Editing a nanobody against a bacterial HIT domain protein

Our target is a bacterial HIT domain-containing protein: MDESQRLAGFRAKFRVDELLVAKTPAWSWSVRPAQATLGCGVLSLNRHAAQFSEVTAAEMADLSGLLGKLERAVQSAFGYDRINYLMLMMVDHQVHFHVIPRYAASRQFAGLEWVDPGWPAFPALTEQQHDRRTDVLALIHQELQAACTD

Our starting binder is a nanobody of 125 residues: QVQLQESGGGLVQAGGSLRLSCAASGRTKNLKYMGWFRQAPGKEREFVATIKLSDGTTYYTDSVKGRFTISRDNAKNTVYLQMNSLKPDDTAVYYCAAVRKLPGPVSSTDTYAYWGQGTQVTVSS

Predicted structure:
């Protein structure tokens, strides 16, 4: 499987284009399909790379601007207490972070209560809150898009 | 976030009228739909009426058509529900709801991102 196929498979699995919030030349920030906590995202490199050390200095500099935008938008949308970035790549061998907003107390959104079951310990990354609500990802997506435009 | 505050609920005799208000505050830019749902004791929350904020298009559940009118004041980020010819079956907590873009049917609770805390309407026979 070549680099193009590996990258395309990753982007399809995480629905990167469908759930895109913001993109730079080097990175994409998209809504994470499984919402472990409210506002979870995926931050992925736009070219194929299987190891973090393959990311160039220019790509890391590009990421810095996107992180500022991401943090302001998620803060404005959902009011997190802390935010976690996890690069694990145990299954999906494409440079990406799971972006996990953390909450000391519950939040209300889309008529639902959202909790952080791992607070203040490690994030409960395998949780999928409200996964039976088919429209909730669309509502989270549009909320983050709105927060990016002010 | 967007905050919704309902007002105007109360006790009224059958055949009477009430006017509910819902004021939106916070990040209200690009809200496109605002409306009302209601929940009677022991029942599920049900659609009442919604208005599209850009052009004033209205949607009503059948049981309120001709009796209820939804309207908007975009300058105040407020919608109103004028309820006439009230019946005991209209007794419920009325909730304001809003969304930036409908991901599904206007009548589904699942398509609205923002909800108020509700206002009680009681219609005595």
């Amino acid at each position: 499987m070549d680099e193009s196929q590996r990258l395309a498979g990753f982007r399809a699995k995480f629905r990167v284009d469908e759930l895109l919030v913001a993109k730079t030349p080097a990175w994409s920030w998209s809504v994470r399909p499984a919402q472990a906590t409210l506002g979870c995202g995926v931050l992925s490199l736009n070219r194929h790379a299987a190891q973090f050390s393959e990311v160039t200095a220019a790509e890391m500099a590009d990421l810095s601007g996107l992180l500022g935008k991401l943090e302001r938008a998620v803060q404005s949308a959902f009011g997190y207490d802390r935010i976690n970035y996890l690069m694990l790549m145990m299954v999906d061998h494409q440079v990406h972070f799971h972006v996990i907003p953390r909450y000391a107390a519950s939040r209300q959104f889309a008529g639902l209560e959202w909790v952080d079951p791992g607070w203040p310990a490690f994030p409960a990354l395998t949780e999928q809150q409200h996964d039976r609500r088919t429209d909730v990802l669309a509502l989270i997506h549009q909320e983050l898009q709105a927060a990016c435009t002010d | 976030q967007v905050q919704l505050q309902e007002s105007g609920g109360g006790l009224v005799q059958a055949g009477g009228s009430l006017r509910l208000s819902c004021a939106a505050s916070g990040r209200t830019k690009n809200l496109k739909y605002m409306g009302w749902f209601r929940q009677a004791p022991g029942k599920e929350r049900e659609f009442v009426a919604t208005i599209k904020l850009s052009d004033g298009t209205t949607y009503y559940t059948d049981s309120v058509k001709g009796r209820f009118t939804i309207s908007r004041d975009n300058a105040k980020n407020t919608v109103y529900l004028q309820m006439n010819s009230l019946k005991p079956d209209d007794t419920a907590v009325y909730y304001c709801a809003a969304v930036r873009k409908l991901p599904g049917p206007v009548s589904s609770t699942d398509t609205y991102a923002y909800w108020g805390q509700g206002t009680q309407v009681t219609v005595s026979s």

The site is largely helical, taking in the target's Ser76, Ala77 and a stretch from Asp135 to Thr149. Beside these lie Phe109 on a strand and Ala110, Arg133 and Asp150 in loops. The nanobody approaches mainly with its CDR3 loop, helped by CDR1. Numbering is sequential along each chain, with no antibody scheme.

Every structure and binding outcome here is computed, and none is measured. Each candidate is built on, and compared with, the best design so far, which we call the parent.

We begin in CDR3 with Thr111→Asn, and binding is predicted to improve. Both side chains are small and polar, and both only graze the target's Asp135 and Leu139, so the contacts at this position don't explain the gain. Asn111 is carried forward into the new parent.

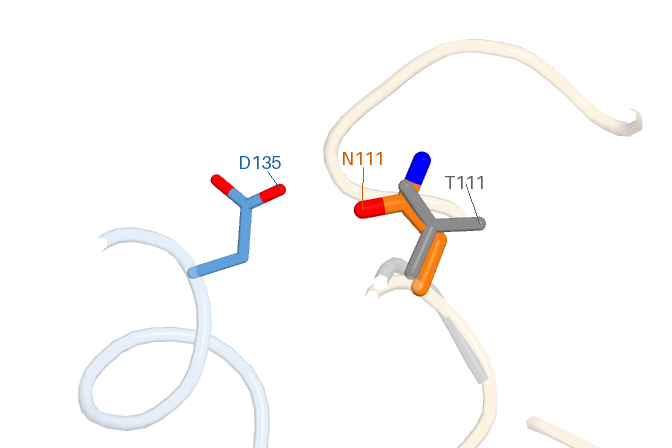
Thr111→Asn near the target's Asp135, with the old side chain in gray, the new one in orange and target residues in blue. Each close-up shows one of several predicted models, with close polar atoms joined by dashes; the discussion ignores those that don't recur across predictions.

Next comes Asn30→Ser + Arg100→Tyr, which in the model looks like a step backward. In CDR1, position 30 trades a faint touch on the target's Thr149 for one on Ala146. In CDR3, Arg100 forms a salt bridge with the target's Glu143, packs against Ala146 and hydrogen-bonds through its backbone to Gln142. Tyrosine keeps the backbone bond and rests against all of these residues, but has no charge to offer Glu143. That may be the cost, though the edits aren't separated.

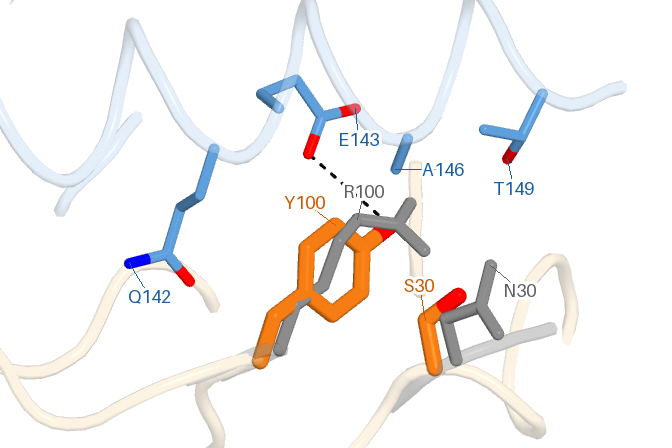
Arg100→Tyr + Asn30→Ser with the target's Gln142, Glu143, Ala146 and Thr149.

With Arg100→Phe + Asp110→Pro, computed affinity falls far below the parent's. Phe100 lies against the target's Glu143 and Ala146, and Pro110, also in CDR3, keeps the aspartate's packing and backbone hydrogen bond with the target's Arg133. What disappears is the salt bridge at each position, which suggests that covering these charged residues is a poor substitute for pairing with them.

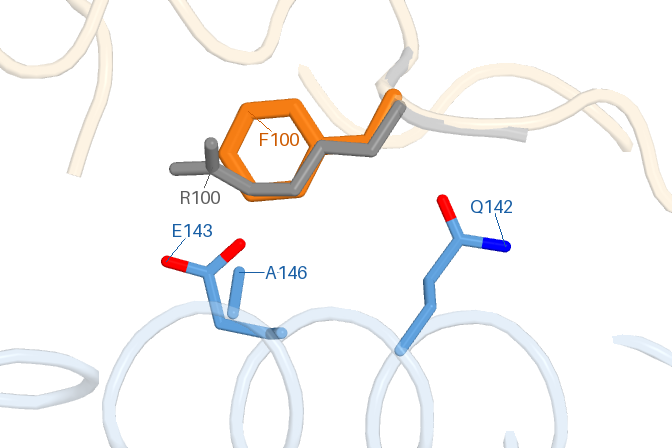
Arg100→Phe with the target's Gln142, Glu143 and Ala146.

The Arg27→Tyr + Asp110→Gln candidate is predicted to engage the target much less strongly than the parent. Arg27 is a busy CDR1 residue: it hydrogen-bonds to the target's Ser76, packs against Ser76 and Ala147, and forms salt bridges with Glu143 and Asp150. Tyrosine merely brushes Ser76. Gln110 stays against Arg133 but loses the charge pairing. The binder's Lys29 picks up a salt bridge to Asp150, apparently too little to compensate.

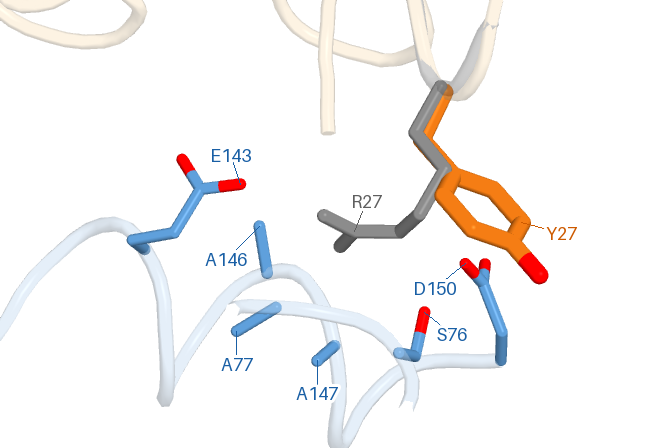
Arg27→Tyr with the target's Ser76, Glu143, Ala147 and Asp150.

For Pro103→Thr, modelled binding roughly parallels the parent's. This CDR3 proline sits against the target's Asp135 and Leu139, whereas threonine only skims Gln142. Nearby, the binder's Lys101 gains packing on Gln142, while Arg100 loses its backbone bond to it. The proline's packing thus seems dispensable, at least with a small replacement. With no gain, the parent keeps Pro103.

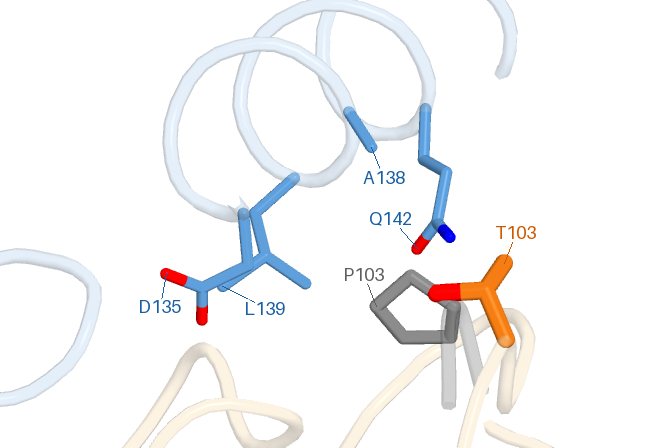
Pro103→Thr with the target's Asp135, Ala138, Leu139 and Gln142.

Ala113→Pro, compared with the parent, produces far looser predicted binding. Ala113, late in CDR3, nestles against the target's Phe109 and makes a backbone-to-backbone hydrogen bond with Ala110. The proline variant cannot be placed reliably on the target, so we have no new contacts to read. Proline lacks an amide hydrogen and restricts the backbone, and either could upset such a close fit.

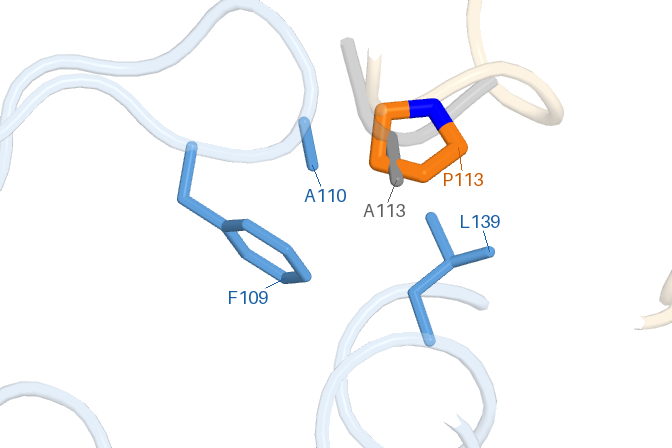
Ala113→Pro with the target's Phe109, Ala110 and Leu139.

After Val99→Tyr, predicted binding is sharply reduced. The valine, near the start of CDR3, has only glancing contact with the target's Leu139 and Gln142, and the tyrosine variant yields no trustworthy complex. Perhaps the large ring crowds the interface or reshapes the loop. Light contact need not mean spare room.

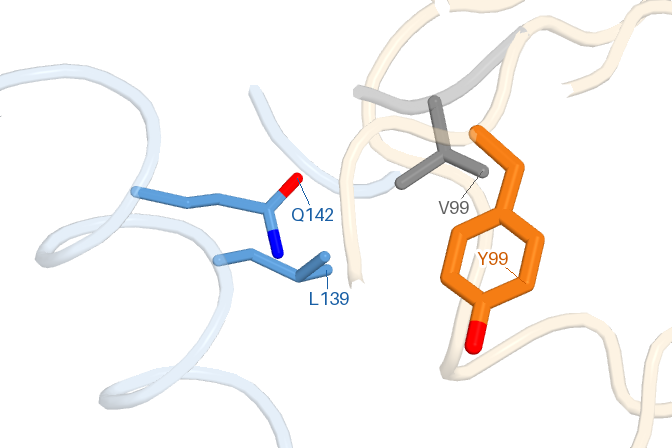
Val99→Tyr, laid onto the parent's pose, with the target's Leu139 and Gln142.

Now take Arg100→Lys, which honestly looks like a big step backward in the prediction. Lysine preserves the salt bridge to the target's Glu143 and the backbone bond to Gln142, but no longer packs on Ala146. The binder's Arg27 also lets go of Glu143 and Ala147, and Gln1 loses a backbone bond to Ser76. Positive charge alone is evidently not enough. Arginine's longer reach and flat guanidinium group may help seat this whole region.

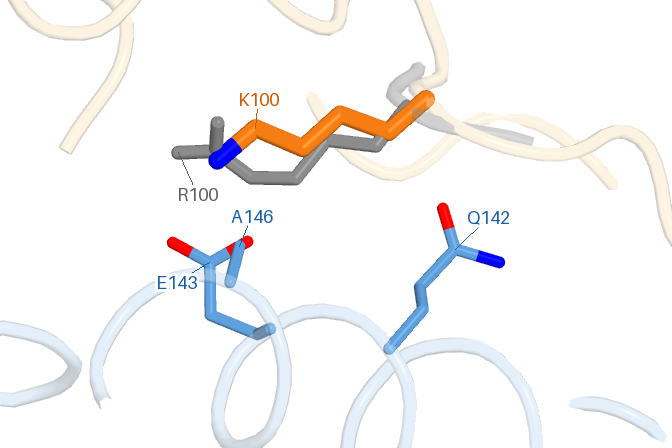
Arg100→Lys with the target's Gln142, Glu143 and Ala146.

With Arg100→Tyr + Pro103→Leu, affinity in silico declines steeply from the parent's. This time Tyr100 hydrogen-bonds to the target's Glu143 and packs along the helix, but both the salt bridge and the backbone bond to Gln142 are gone. Leu103 gives up proline's seat on Asp135 and Leu139, barely reaching Ala138 and Gln142. Either edit could be responsible, although the result fits the earlier losses at position 100.

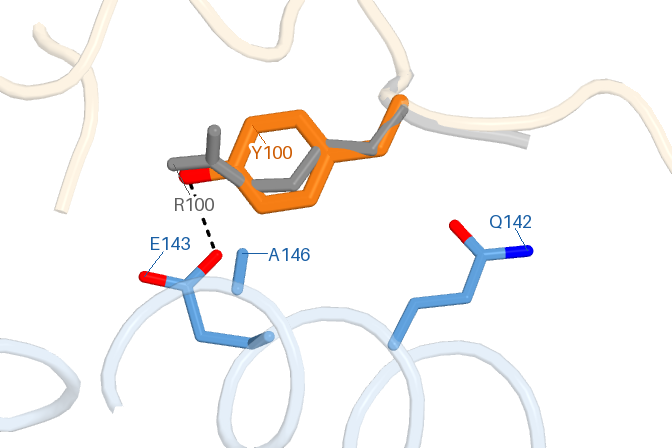
Arg100→Tyr with the target's Gln142, Glu143 and Ala146.

The Asp110→Ser + Tyr114→Arg candidate is expected to hold the target less strongly than the parent. Tyr114, at the end of CDR3, packs against the target's Phe109 and Glu143 and hydrogen-bonds to the latter. Arginine stays on Phe109, forms a salt bridge with Glu143 and bonds to the backbone of Ala77. Ser110, meanwhile, remains against Arg133 without a salt bridge. That loss may outweigh the new contacts, but Arg114 is never tested alone.

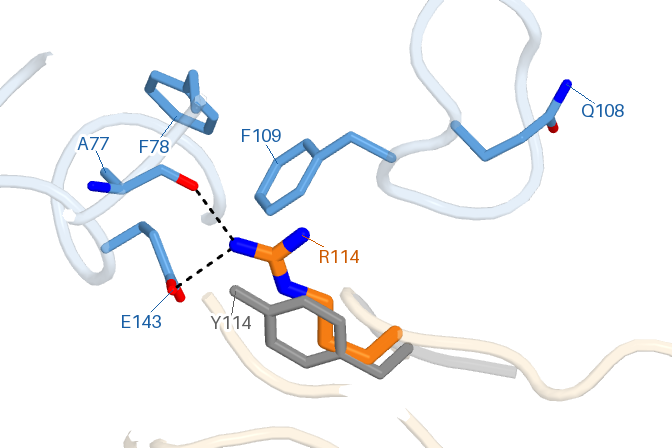
Tyr114→Arg with the target's Ala77, Phe109 and Glu143.

For Asn111→Glu, modelled binding underperforms the parent's by a wide margin. The neutral asparagine only grazes the target's Asp135 and Leu139, while glutamate brings a negative charge close to Asp135. The binder's Pro103 also comes away from both residues. Repulsion between the acids is a likely cause, consistent with neutral threonine and asparagine both faring better here.

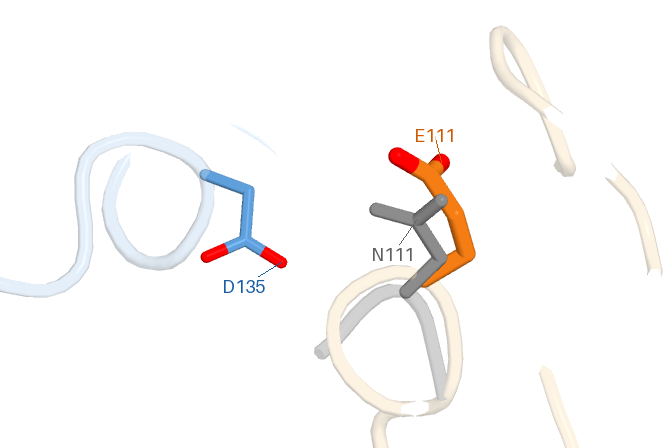
Asn111→Glu beside the target's Asp135.

Arg100→Asn + Ala113→Val produces much looser computed binding than the parent shows. No dependable pose emerges. Asparagine is short and neutral, so it could not reproduce arginine's salt bridge to the target's Glu143, and branched valine may be too bulky where alanine meets Phe109. Both explanations are plausible, and we can't choose between them.

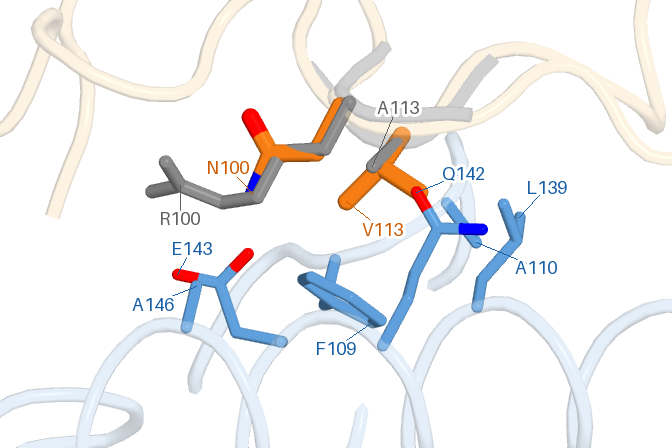
Arg100→Asn + Ala113→Val, laid onto the parent's pose, with the target's Phe109, Ala110, Glu143 and Ala146.

After Tyr112→Ile, binding is predicted to drop severely. This CDR3 tyrosine makes only marginal contact with the target's Ala110, Gly111 and Leu139, yet the isoleucine variant finds no convincing placement. The interface contacts don't account for this. One possibility is that the aromatic ring supports the shape of the binder's own loop.

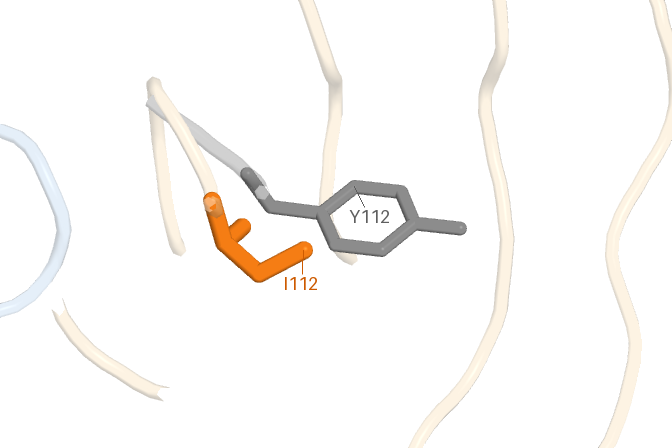
Tyr112→Ile, laid onto the parent's pose, with no target residue close enough to be drawn.

Then there is Pro103→Glu + Tyr114→Gly, which looks like a major step backward in the model. Again the complex is too uncertain to inspect. Glutamate would put an acid where proline meets the target's Asp135, and glycine removes the side chain that touches Phe109 and Glu143. Repulsion, lost packing or both could be at work.

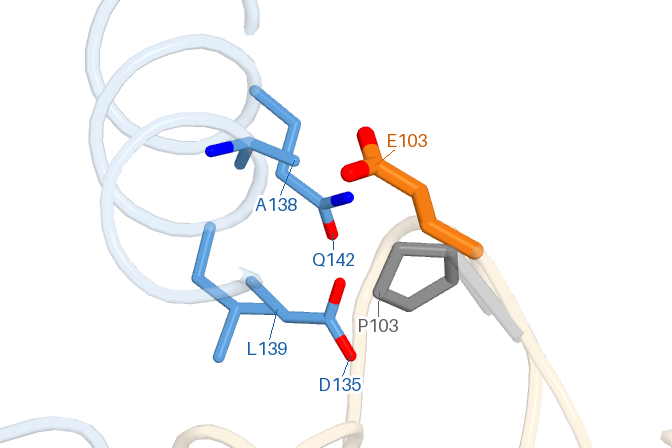
Pro103→Glu, laid onto the parent's pose, with the target's Asp135, Ala138, Leu139 and Gln142.

With Pro103→Phe + Tyr112→Leu, computed affinity falls well short of the parent's. There is no reliable pose here either. Phenylalanine is much bulkier than the proline lying against the target's Asp135 and Leu139. But leucine removes the ring at position 112, as isoleucine did on its own, so we can't pin the decline on Phe103.

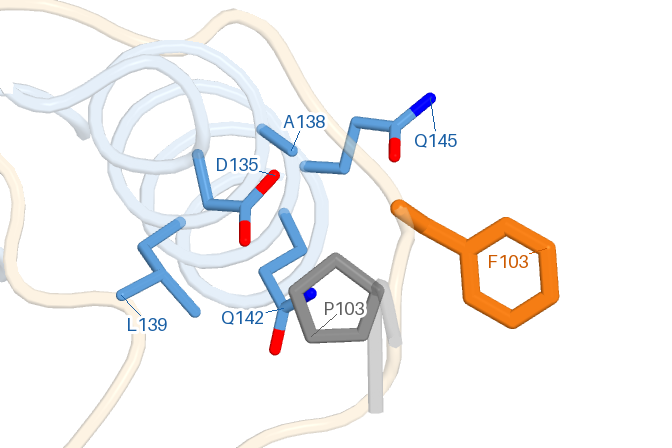
Pro103→Phe, laid onto the parent's pose, with the target's Asp135, Leu139, Gln142 and Gln145.

The Asn30→Gln + Lys101→Gly candidate is predicted to engage the target more strongly than the parent. Asn30 scarcely reaches the target's Thr149. Glutamine, one methylene longer, hydrogen-bonds to Thr149 and to the backbone of Ala146, and packs against Ala146 too. In CDR3, Gly101 keeps lysine's backbone bond to Gln142, which needs no side chain, although Arg100 loses its own bond there. Glutamine's reach is an appealing explanation, but glycine's flexibility may also contribute. Both edits are carried forward.

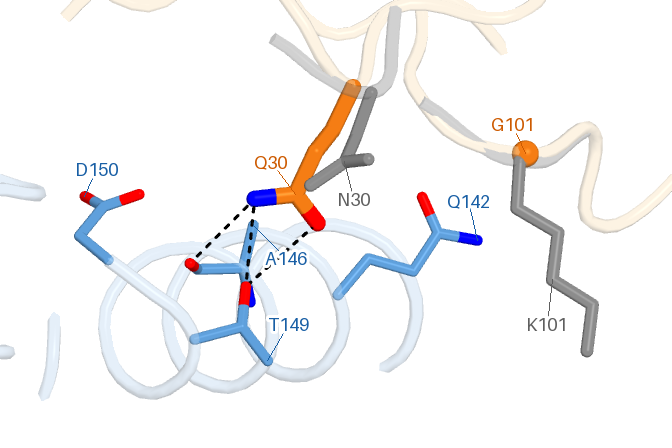
Asn30→Gln + Lys101→Gly with the target's Gln142, Ala146, Thr149 and Asp150.

That makes the best design overall Asn30→Gln + Lys101→Gly + Thr111→Asn, with a confidently modelled interface and better predicted binding than the start. Here is its sequence: QVQLQESGGGLVQAGGSLRLSCAASGRTKQLKYMGWFRQAPGKEREFVATIKLSDGTTYYTDSVKGRFTISRDNAKNTVYLQMNSLKPDDTAVYYCAAVRGLPGPVSSTDNYAYWGQGTQVTVSS

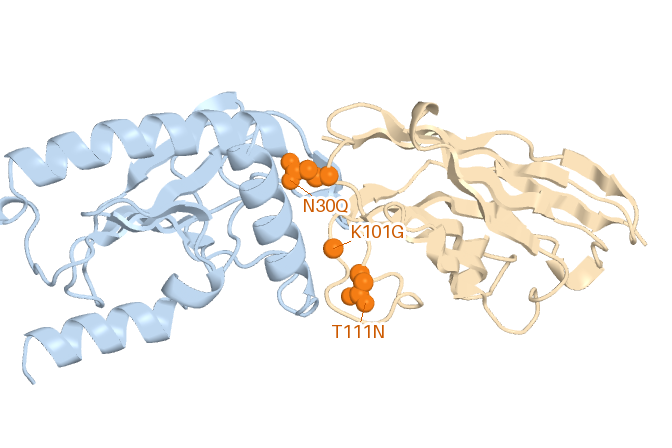
The whole final complex, with the target in pale blue, the binder in pale orange and the side chains that differ from the start as orange spheres.

So what does this target want? The predictions favor matching its charges: the binder's Arg27 facing Glu143 and Asp150, Arg100 facing Glu143, and Asp110 facing Arg133. At position 100, even lysine falls short. Arg27 and Asp110 were only replaced alongside other edits, so their individual importance is less certain.

Around the target's Phe109 and Ala110, the predictions favor a small Ala113 with its backbone free to hydrogen-bond, next to Tyr114, which also bonds to Glu143. Along the helix, they favor a long, neutral, polar Gln30 reaching Ala146 and Thr149, together with Gly101, whose backbone meets Gln142. Near Asp135, neutral Asn111 does best, and position 103 accepts proline or threonine.

The things to avoid, by these same predictions, are an acid at 111, proline at 113, a bulky ring at 99, and an aliphatic side chain in place of Tyr112. Val99, Asn111 and Tyr112 hardly touch the target, yet the modelled binding is sensitive to each of them.